# Side-chain substitutions in a minibinder against a Clostridium BRO family protein

The binder covers a largely hydrophobic surface of its target, a BRO family protein from Clostridium, possibly represented here by a single domain. Strands and helices form the floor of this site, and charged side chains line its rim. The 91-residue binder meets it with helices 2, 3 and 4, with helix 3 lying across the middle.

Target sequence: MKNNLLTKMTEFEGQKVEIIIEENVLFELYSTGMALGYIKKNNIGKIYPQKDRIDKIIKNAEITPCVHGVHTYLTEDMLYDFMLESRTEKCKKFIN

Starting binder: MDKEVIEEFLEELLEIVEEDDDDDEEFERRLEKYLKVVVRFLKNNGGKIKLEFKILLAFFLIFLFRALDEDPRNKKKIKSIVNHFLKFLRQ

Folding the sequences together gives this model.
């Protein structure tokens, strides 16, 4: 198994996306959202996800994420739907 | 076959970035079209792609989408992302 190669490939400029690899790959929803730029800082400078915007994109794209324990995951197909909807959401900001 | 397809996607993006006579709006339009083509290809053909290449493409798109949200005209950043993933593809 090439876990070291996968780790090097998935790290870029400090961005980390939590994944699970079984038969298929699953992408943790909120870390993926953070990697796509849906972040906010608190007053101390700690970074965390913009959950309200991420959840709205999920709702608008009609995605039903996979719940696995206390975490929520996207399949590859769900990830691509999320990405396409995220571009639409960002374009709507410029209209209003 | 998977490696060659992914390499073609990466190289097509470099060609788009290296076009000198595009205005900023046309460049962004070509990027948006490119993104939709790649994403639709993966949705339609993802089951035929080996897992390691699916993961590589998914992270390529994640980093690319982030970079375009920050600055769609940052050609240096886009090239850096492409070269990062070409390195792992060509080893």
């Amino acid at each position: 198994m090439k876990n070291n190669l996968l780790t090097k490939m998935t790290e870029f400029e400090g961005q980390k996306v939590e994944i699970i690899i079984e038969e298929n790959v699953l992408f943790e929803l909120y870390s993926t959202g953070m990697a796509l730029g849906y972040i906010k800082k608190n007053n101390i400078g700690k970074i965390y996800p913009q959950k309200d915007r991420i959840d709205k994109i999920i709702k608008n794209a009609e995605i039903t994420p996979c719940v696995h324990g206390v975490h929520t995951y996207l399949t590859e197909d769900m990830l691509y739907d999320f990405m396409l909807e995220s571009r639409t959401e960002k374009c709507k900001k410029f209209i209003n | 076959m998977d490696k060659e397809v992914i390499e073609e996607f990466l190289e097509e993006l470099l060609e788009i970035v290296e076009e000198d006579d595009d205005d900023d709006e046309e460049f962004e339009r070509r990027l948006e079209k490119y993104l939709k083509v790649v994403v639709r290809f993966l949705k339609n053909n993802g089951g035929k792609i080996k897992l390691e290449f699916k993961i590589l493409l998914a992270f390529f798109l994640i980093f690319l989408f982030r970079a375009l949200d920050e600055d769609p005209r940052n050609k240096k950043k886009i090239k850096s992302i492409v070269n990062h993933f070409l390195k792992f593809l060509r080893q």

All structures and binding outcomes here are computed, not measured. Each mutant is made from, and compared with, the best design so far, called the working design. Residues belong to the binder unless labelled as the target's.

## Contacts of helices 2 and 3

E32D shortens a helix 2 glutamate that forms a salt bridge with target R87. This pushes predicted binding neither up nor down, and E32 stays. Aspartate makes the same bridge, so either acid appears able to reach the arginine.

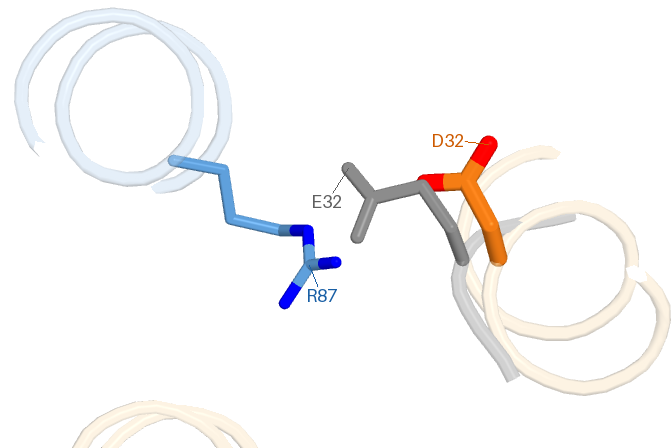
E32D beside target R87, with the old side chain in gray, the new one in orange and target residues in blue. The close-ups each come from a single predicted structure, whose polar contacts are dashed; the text counts only contacts that most of the models share.

F63H replaces a helix 3 ring that lies against target T10, F12 and Q15. The variant is predicted to bind about as tightly as the working design and is not kept. Histidine still meets target F12 and Q15, although T10 and some neighbouring contacts are lost. A flat, more polar ring may be an adequate substitute.

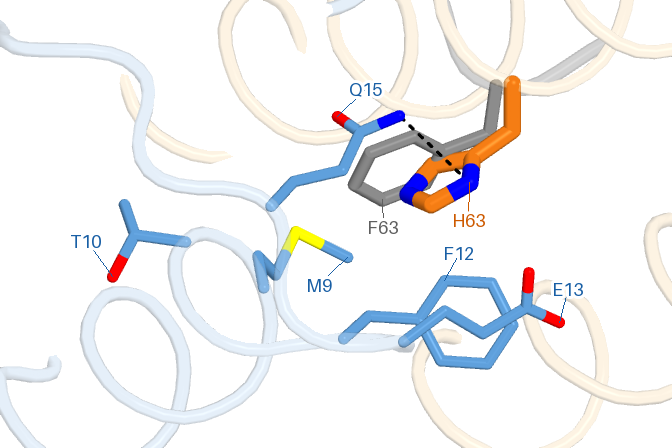
F63H with target T10, F12 and Q15.

K54R alters a helix 3 lysine that rests against target E76 and pairs with its charge. Introducing it raises the predicted affinity, and the mutant becomes the working design. Arginine preserves the salt bridge and adds a hydrogen bond to target N24, while H84 gains one to the backbone of target E11. The broad guanidinium group probably helps by serving two partners at once.

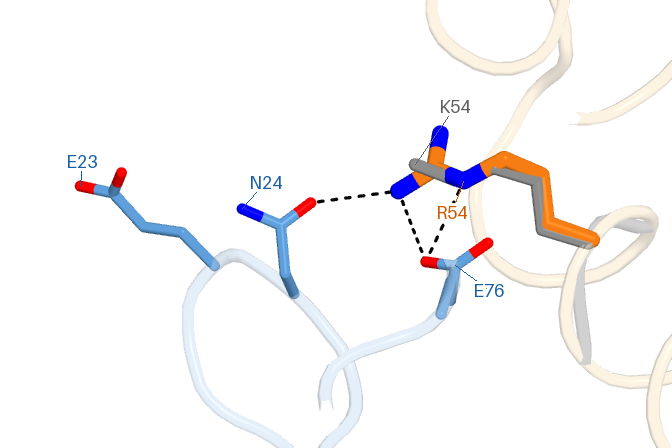
K54R with target E23, N24 and E76.

## The patch around target M9 and the binder's tail

F88V removes a helix 4 ring that covers target L5, K8 and M9. No effect on affinity is expected, and F88 is retained. Valine reaches only target K8, but F59 now touches target M9, which may compensate.

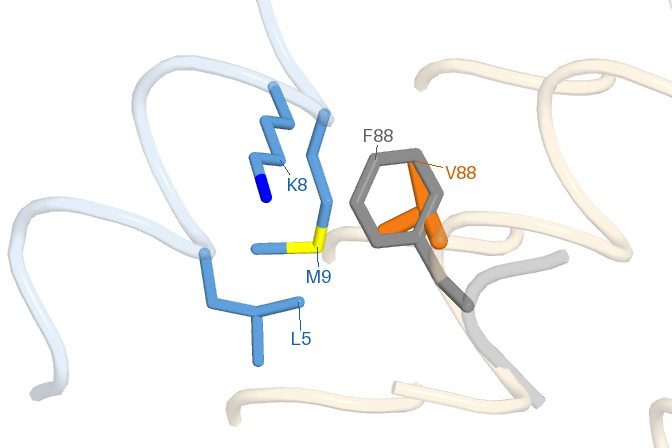
F88V with target L5, K8 and M9.

Next, L56I changes a helix 3 leucine in contact with target M9. The computed outcome is no appreciable change in binding, so leucine stays. Isoleucine holds the same contact, suggesting that a hydrophobe of equal size serves despite its different branching.

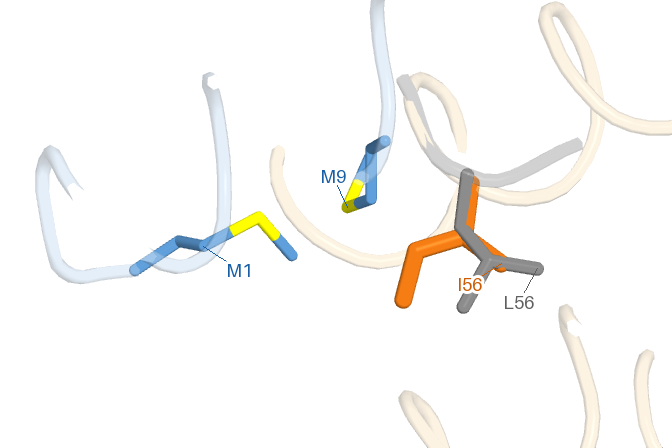
L56I with target M1 and M9.

Q91Y replaces the terminal glutamine, which only grazes target L5. It produces essentially unaltered binding in the model and is set aside. The tyrosine finds no lasting partner, as might be expected at an exposed chain end.

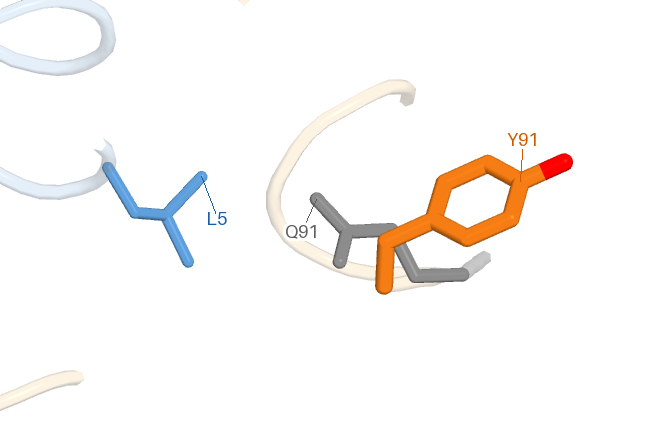
Q91Y near target L5.

## Around the perimeter

E32K reverses the charge that pairs with target R87. This pushes predicted binding downward, and the mutation is dropped. Lysine makes no stable contact with the target, and H84 and F85 lose contacts as well. Given the tolerance for aspartate, the likely cause is the exchange of an attraction for a repulsion.

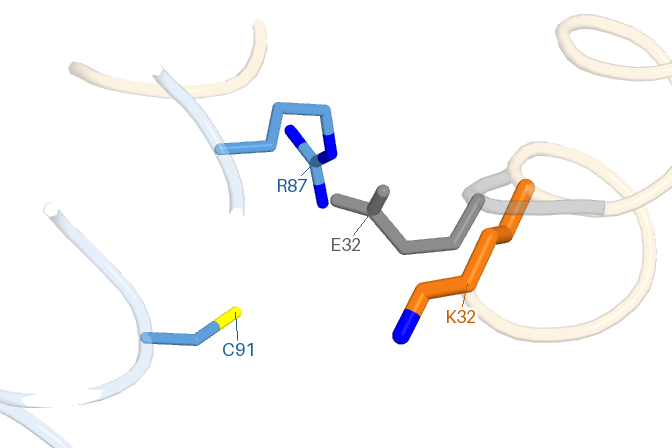
E32K with target R87 and C91.

R66G removes a helix 3 side chain that hydrogen-bonds to target Q15 and leans on target A35 and L36. The variant is predicted to bind more tightly and becomes the working design. Glycine hardly reaches the target, yet contacts appear elsewhere: L35 with target R87, V39 with target M83 and F59 with target M9. Glycine usually destabilizes a helix, but losing the bulky arginine may let the surfaces settle together better.

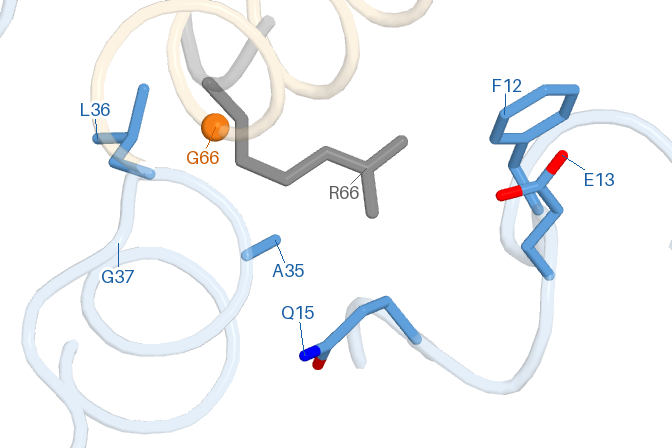
R66G with target Q15, A35, L36 and G37.

L56A trims the leucine that touches target M9. Its introduction lowers the modelled affinity, so L56 remains. Alanine still reaches the methionine, but L35 and V39 lose their recently acquired contacts. Since isoleucine is tolerated, the position seems to need hydrophobic bulk, perhaps partly to support the binder's own fold.

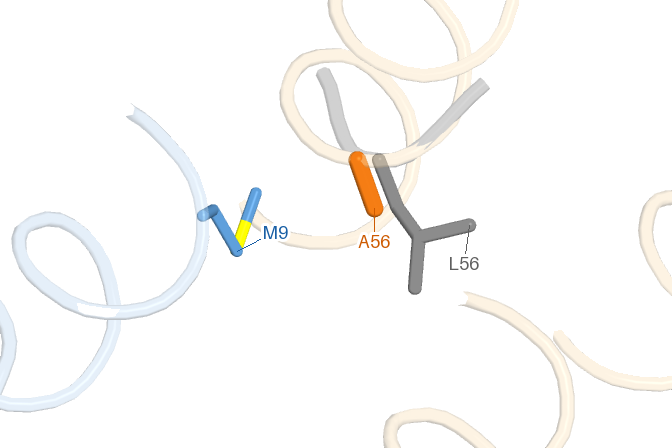
L56A beside target M9.

L35Y enlarges a helix 2 leucine lying against target R87. The expected effect on affinity is negligible, and the mutation is not adopted. Tyrosine touches both L84 and R87 of the target, but the E32 salt bridge disappears. The gains and losses plausibly cancel.

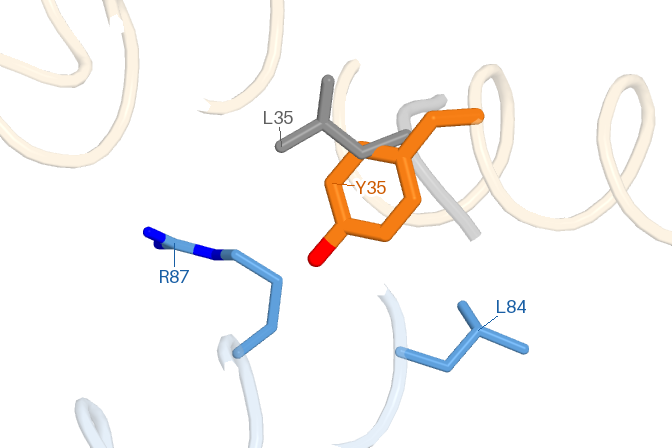
L35Y with target L84 and R87.

In helix 4, S80N changes a serine that just brushes target F12 and E13. The prediction is no change in binding, and serine stays. Asparagine is likewise only in marginal contact with target F12, so the position probably contributes little.

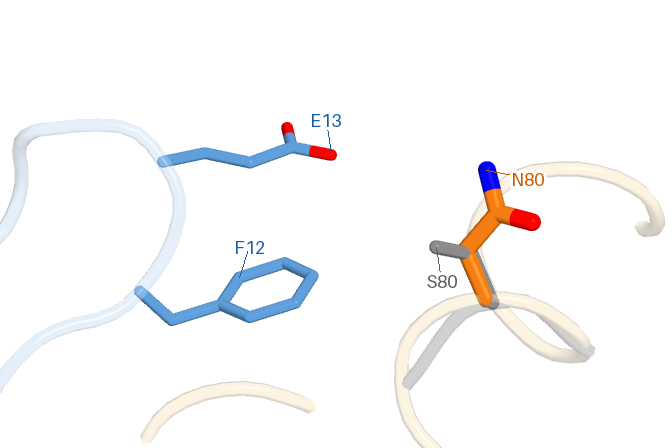
S80N near target F12 and E13.

## The hydrophobic floor and its flanks

V39F+R40F+F59S alters three positions. V39 sits against target Y80, M83 and L84, R40 against target L84, and F59 across target M9, T10, V17, I19 and F27. The combination produces weaker predicted binding and is discarded. F39 keeps the valine's partners, F40 has no persistent contact, and S59 retains only target T10, now with a hydrogen bond. K43 also loses its salt bridge to target D77. Emptying the hydrophobic space filled by F59 is a plausible cause, although the mutations are not tested separately.

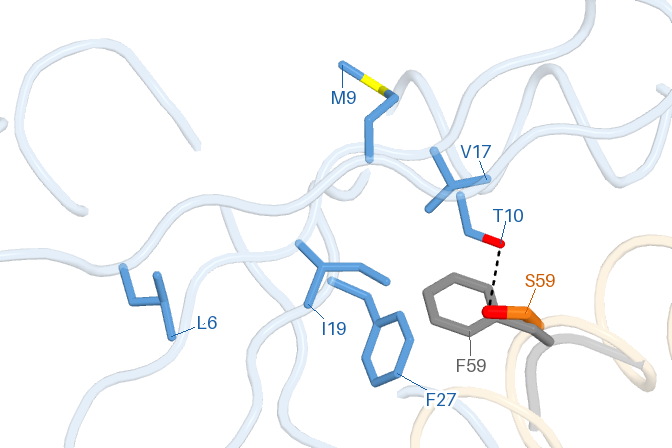
F59S with target M9, T10, V17, I19 and F27.

F63E puts an acid in place of a ring that now contacts target T10, E11, F12, Q15, V17 and A35. This pushes computed binding down, and F63 stays. Glutamate only skims target F12, E13 and Q15. Unlike histidine, it offers no flat face for packing, and it brings negative charge close to target E11 and E13. Either difference could explain the decline.

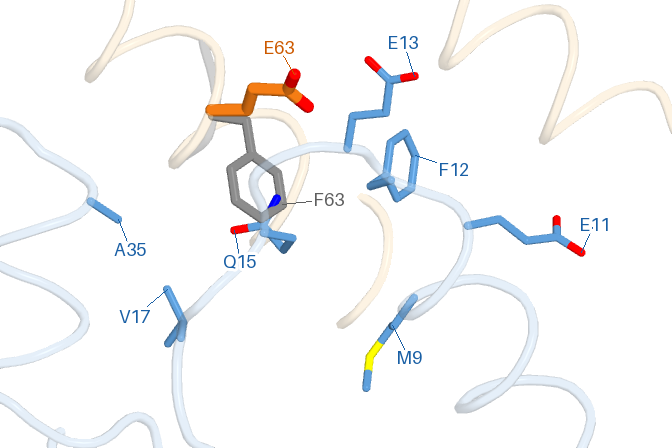
F63E with target E11, F12, E13, Q15, V17 and A35.

E32Y+I55V+F88I involves all three contacting helices. E32 pairs with target R87, I55 touches target L6, V25, F27 and E76, and F88 covers target L5, K8 and M9. The variant is predicted to bind less tightly than the working design and is not kept. Y32 trades the salt bridge for a hydrogen bond and also meets target F94. V55 touches only target M9 and V25, while I88 keeps the ring's partners. The lost charge pair or the smaller residue at 55 may be responsible, but their effects cannot be separated.

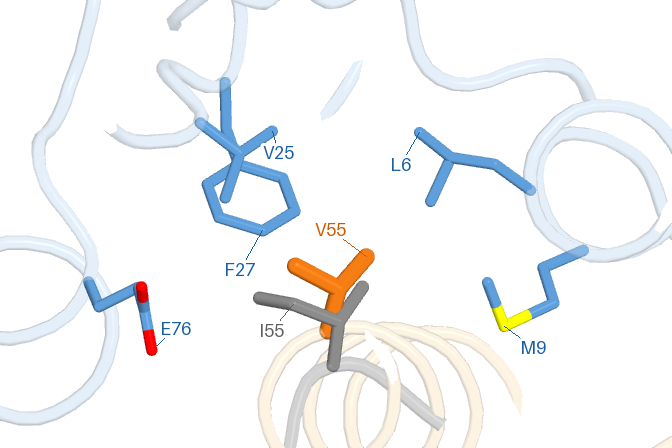
I55V with target L6, M9, V25, F27 and E76.

K36R+V39A+K50E changes two helix 2 residues and one in the following loop. K36 lightly touches target L84 and R87, V39 rests on target Y80, M83 and L84, and K50 has no regular partner. Together these mutations raise the predicted affinity, and all three enter the working design. R36 lies against target L84 and hydrogen-bonds to its backbone and to target T88. A39 touches only target L84, and E50 remains unengaged. The new hydrogen bonds, perhaps aided by the room alanine leaves, offer an explanation, but no single mutation can be credited.

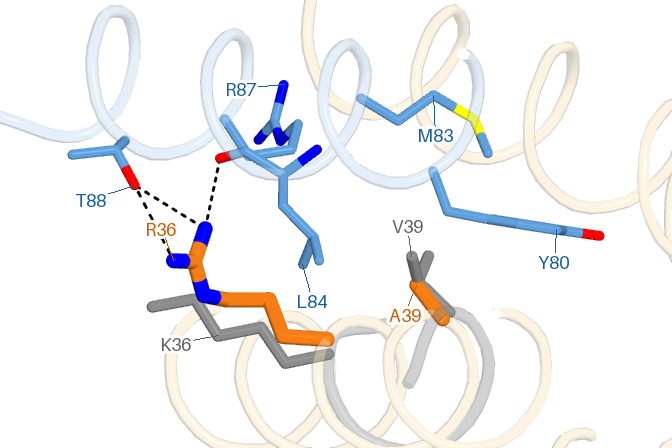
V39A and K36R with target Y80, M83, L84, R87 and T88.

## Helix 3 and its surroundings

R73Y replaces a loop arginine that makes no sustained contact with the target. No effect on affinity is expected, and R73 stays. Tyrosine also fails to engage, probably because the position is too far from the target surface.

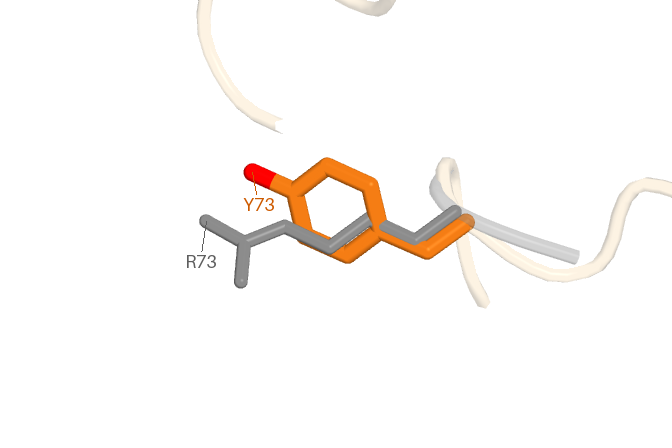
R73Y, with no target residue close enough to be drawn.

Near the end of helix 3, D69L replaces an aspartate that forms a salt bridge with target K90. The predicted outcome is a steep decline in binding, so D69 is retained. Leucine touches target Y38 and K90, and its backbone hydrogen-bonds to that lysine, but the charge pair is gone. E32, R36 and R40 also lose packing contacts. The salt bridge may anchor this side of the interface in a way that nonpolar contact cannot.

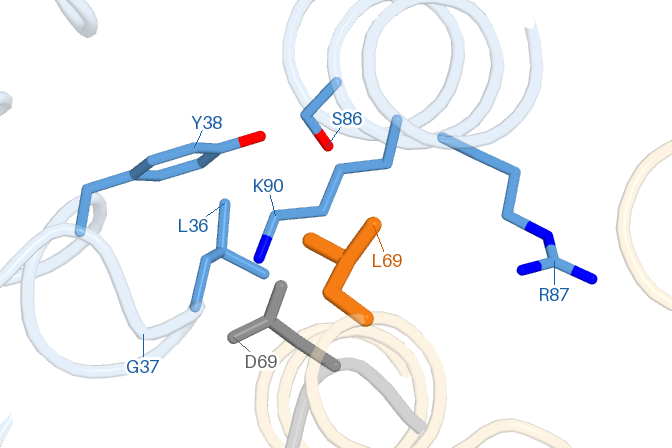
D69L with target Y38, R87 and K90.

L10V+E70K+I81V combines changes at two positions without stable target contacts, in helices 1 and 3, with one at a helix 4 isoleucine touching target F12. It produces weaker modelled binding and is dropped. V10 and K70 remain unengaged, and V81 still meets target F12. Apart from small shifts elsewhere, including the loss of contact between I62 and target V17, the contacts offer little explanation.

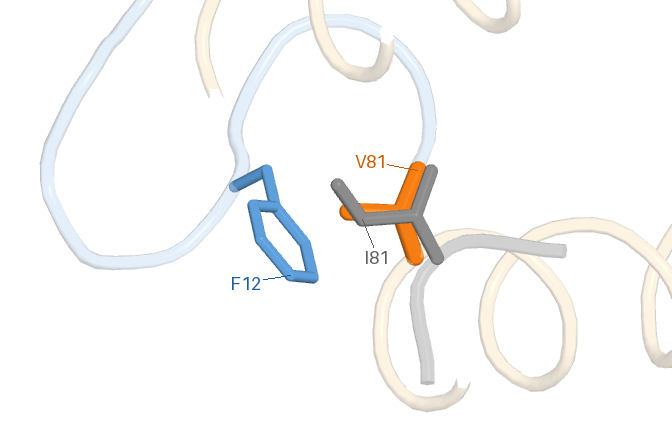
I81V beside target F12.

I62L rearranges the branching of a central helix 3 residue nestled among target V17, F27, T32, L36 and L79. This pushes predicted binding sharply downward, and I62 stays. Leucine exchanges target F27 and L79 for A35 and M83, while neighbouring F63 loses target T10, V17 and A35. Because the two side chains are equal in size and similarly hydrophobic, the pocket appears to select for shape.

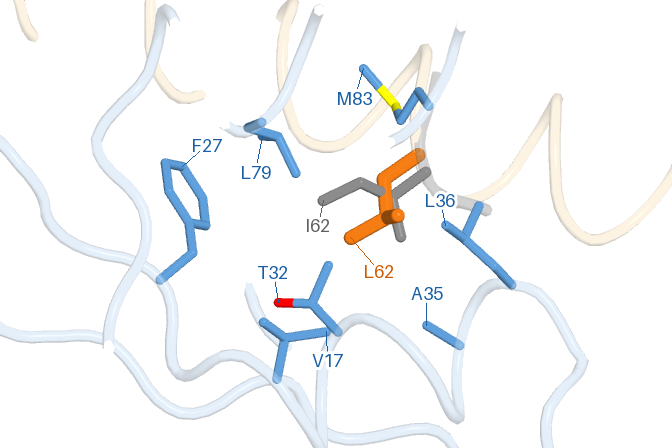
I62L with target V17, F27, T32, A35, L36, L79 and M83.

## The resulting complex

The best design overall carries K36R+V39A+K50E+K54R+R66G. It is predicted to bind far better than the starting binder, and its interface is modelled with confidence.

Final binder: MDKEVIEEFLEELLEIVEEDDDDDEEFERRLEKYLRVVARFLKNNGGKIELEFRILLAFFLIFLFGALDEDPRNKKKIKSIVNHFLKFLRQ

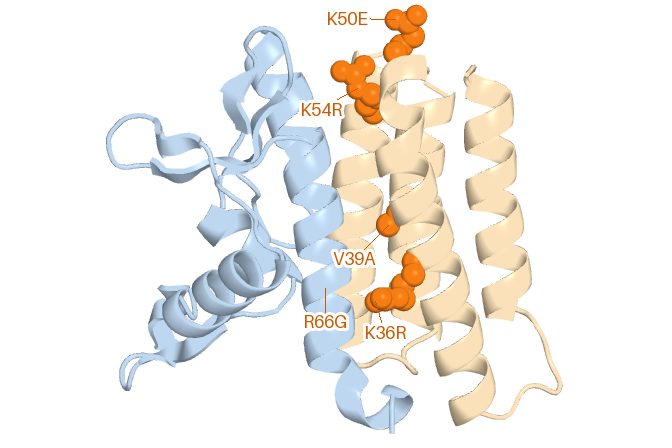
The whole final complex, with the target in pale blue, the binder in pale orange and side chains that differ from the start as orange spheres.

## What the target favors

The predictions favor a closely fitted hydrophobic centre on helix 3. Position 62 wants isoleucine, and even leucine is costly. Phenylalanine at 59 spans the floor around target V17, I19 and F27, although its importance is inferred from contacts and a combined mutant. Position 63 suits a ring, either phenylalanine or histidine, and position 56 needs the bulk of leucine or isoleucine against target M9.

At the rim, the predictions favor complementary charges: aspartate at 69 for target K90, either acid at 32 for target R87, and arginine at 54 for target E76. K43 pairs with target D77 and D81 but is never varied. Arginine at 36 and alanine at 39 are supported only as a set with E50. Glycine is preferred to arginine at 66, while the single substitutions at 35, 73, 80, 88 and 91 make little predicted difference.

The changes to avoid are leucine at 62 or 69, lysine at 32, glutamate at 63 and alanine at 56. On this surface, the models reward fitted shape and paired charge, and extra hydrophobic bulk at the edges brings no predicted gain.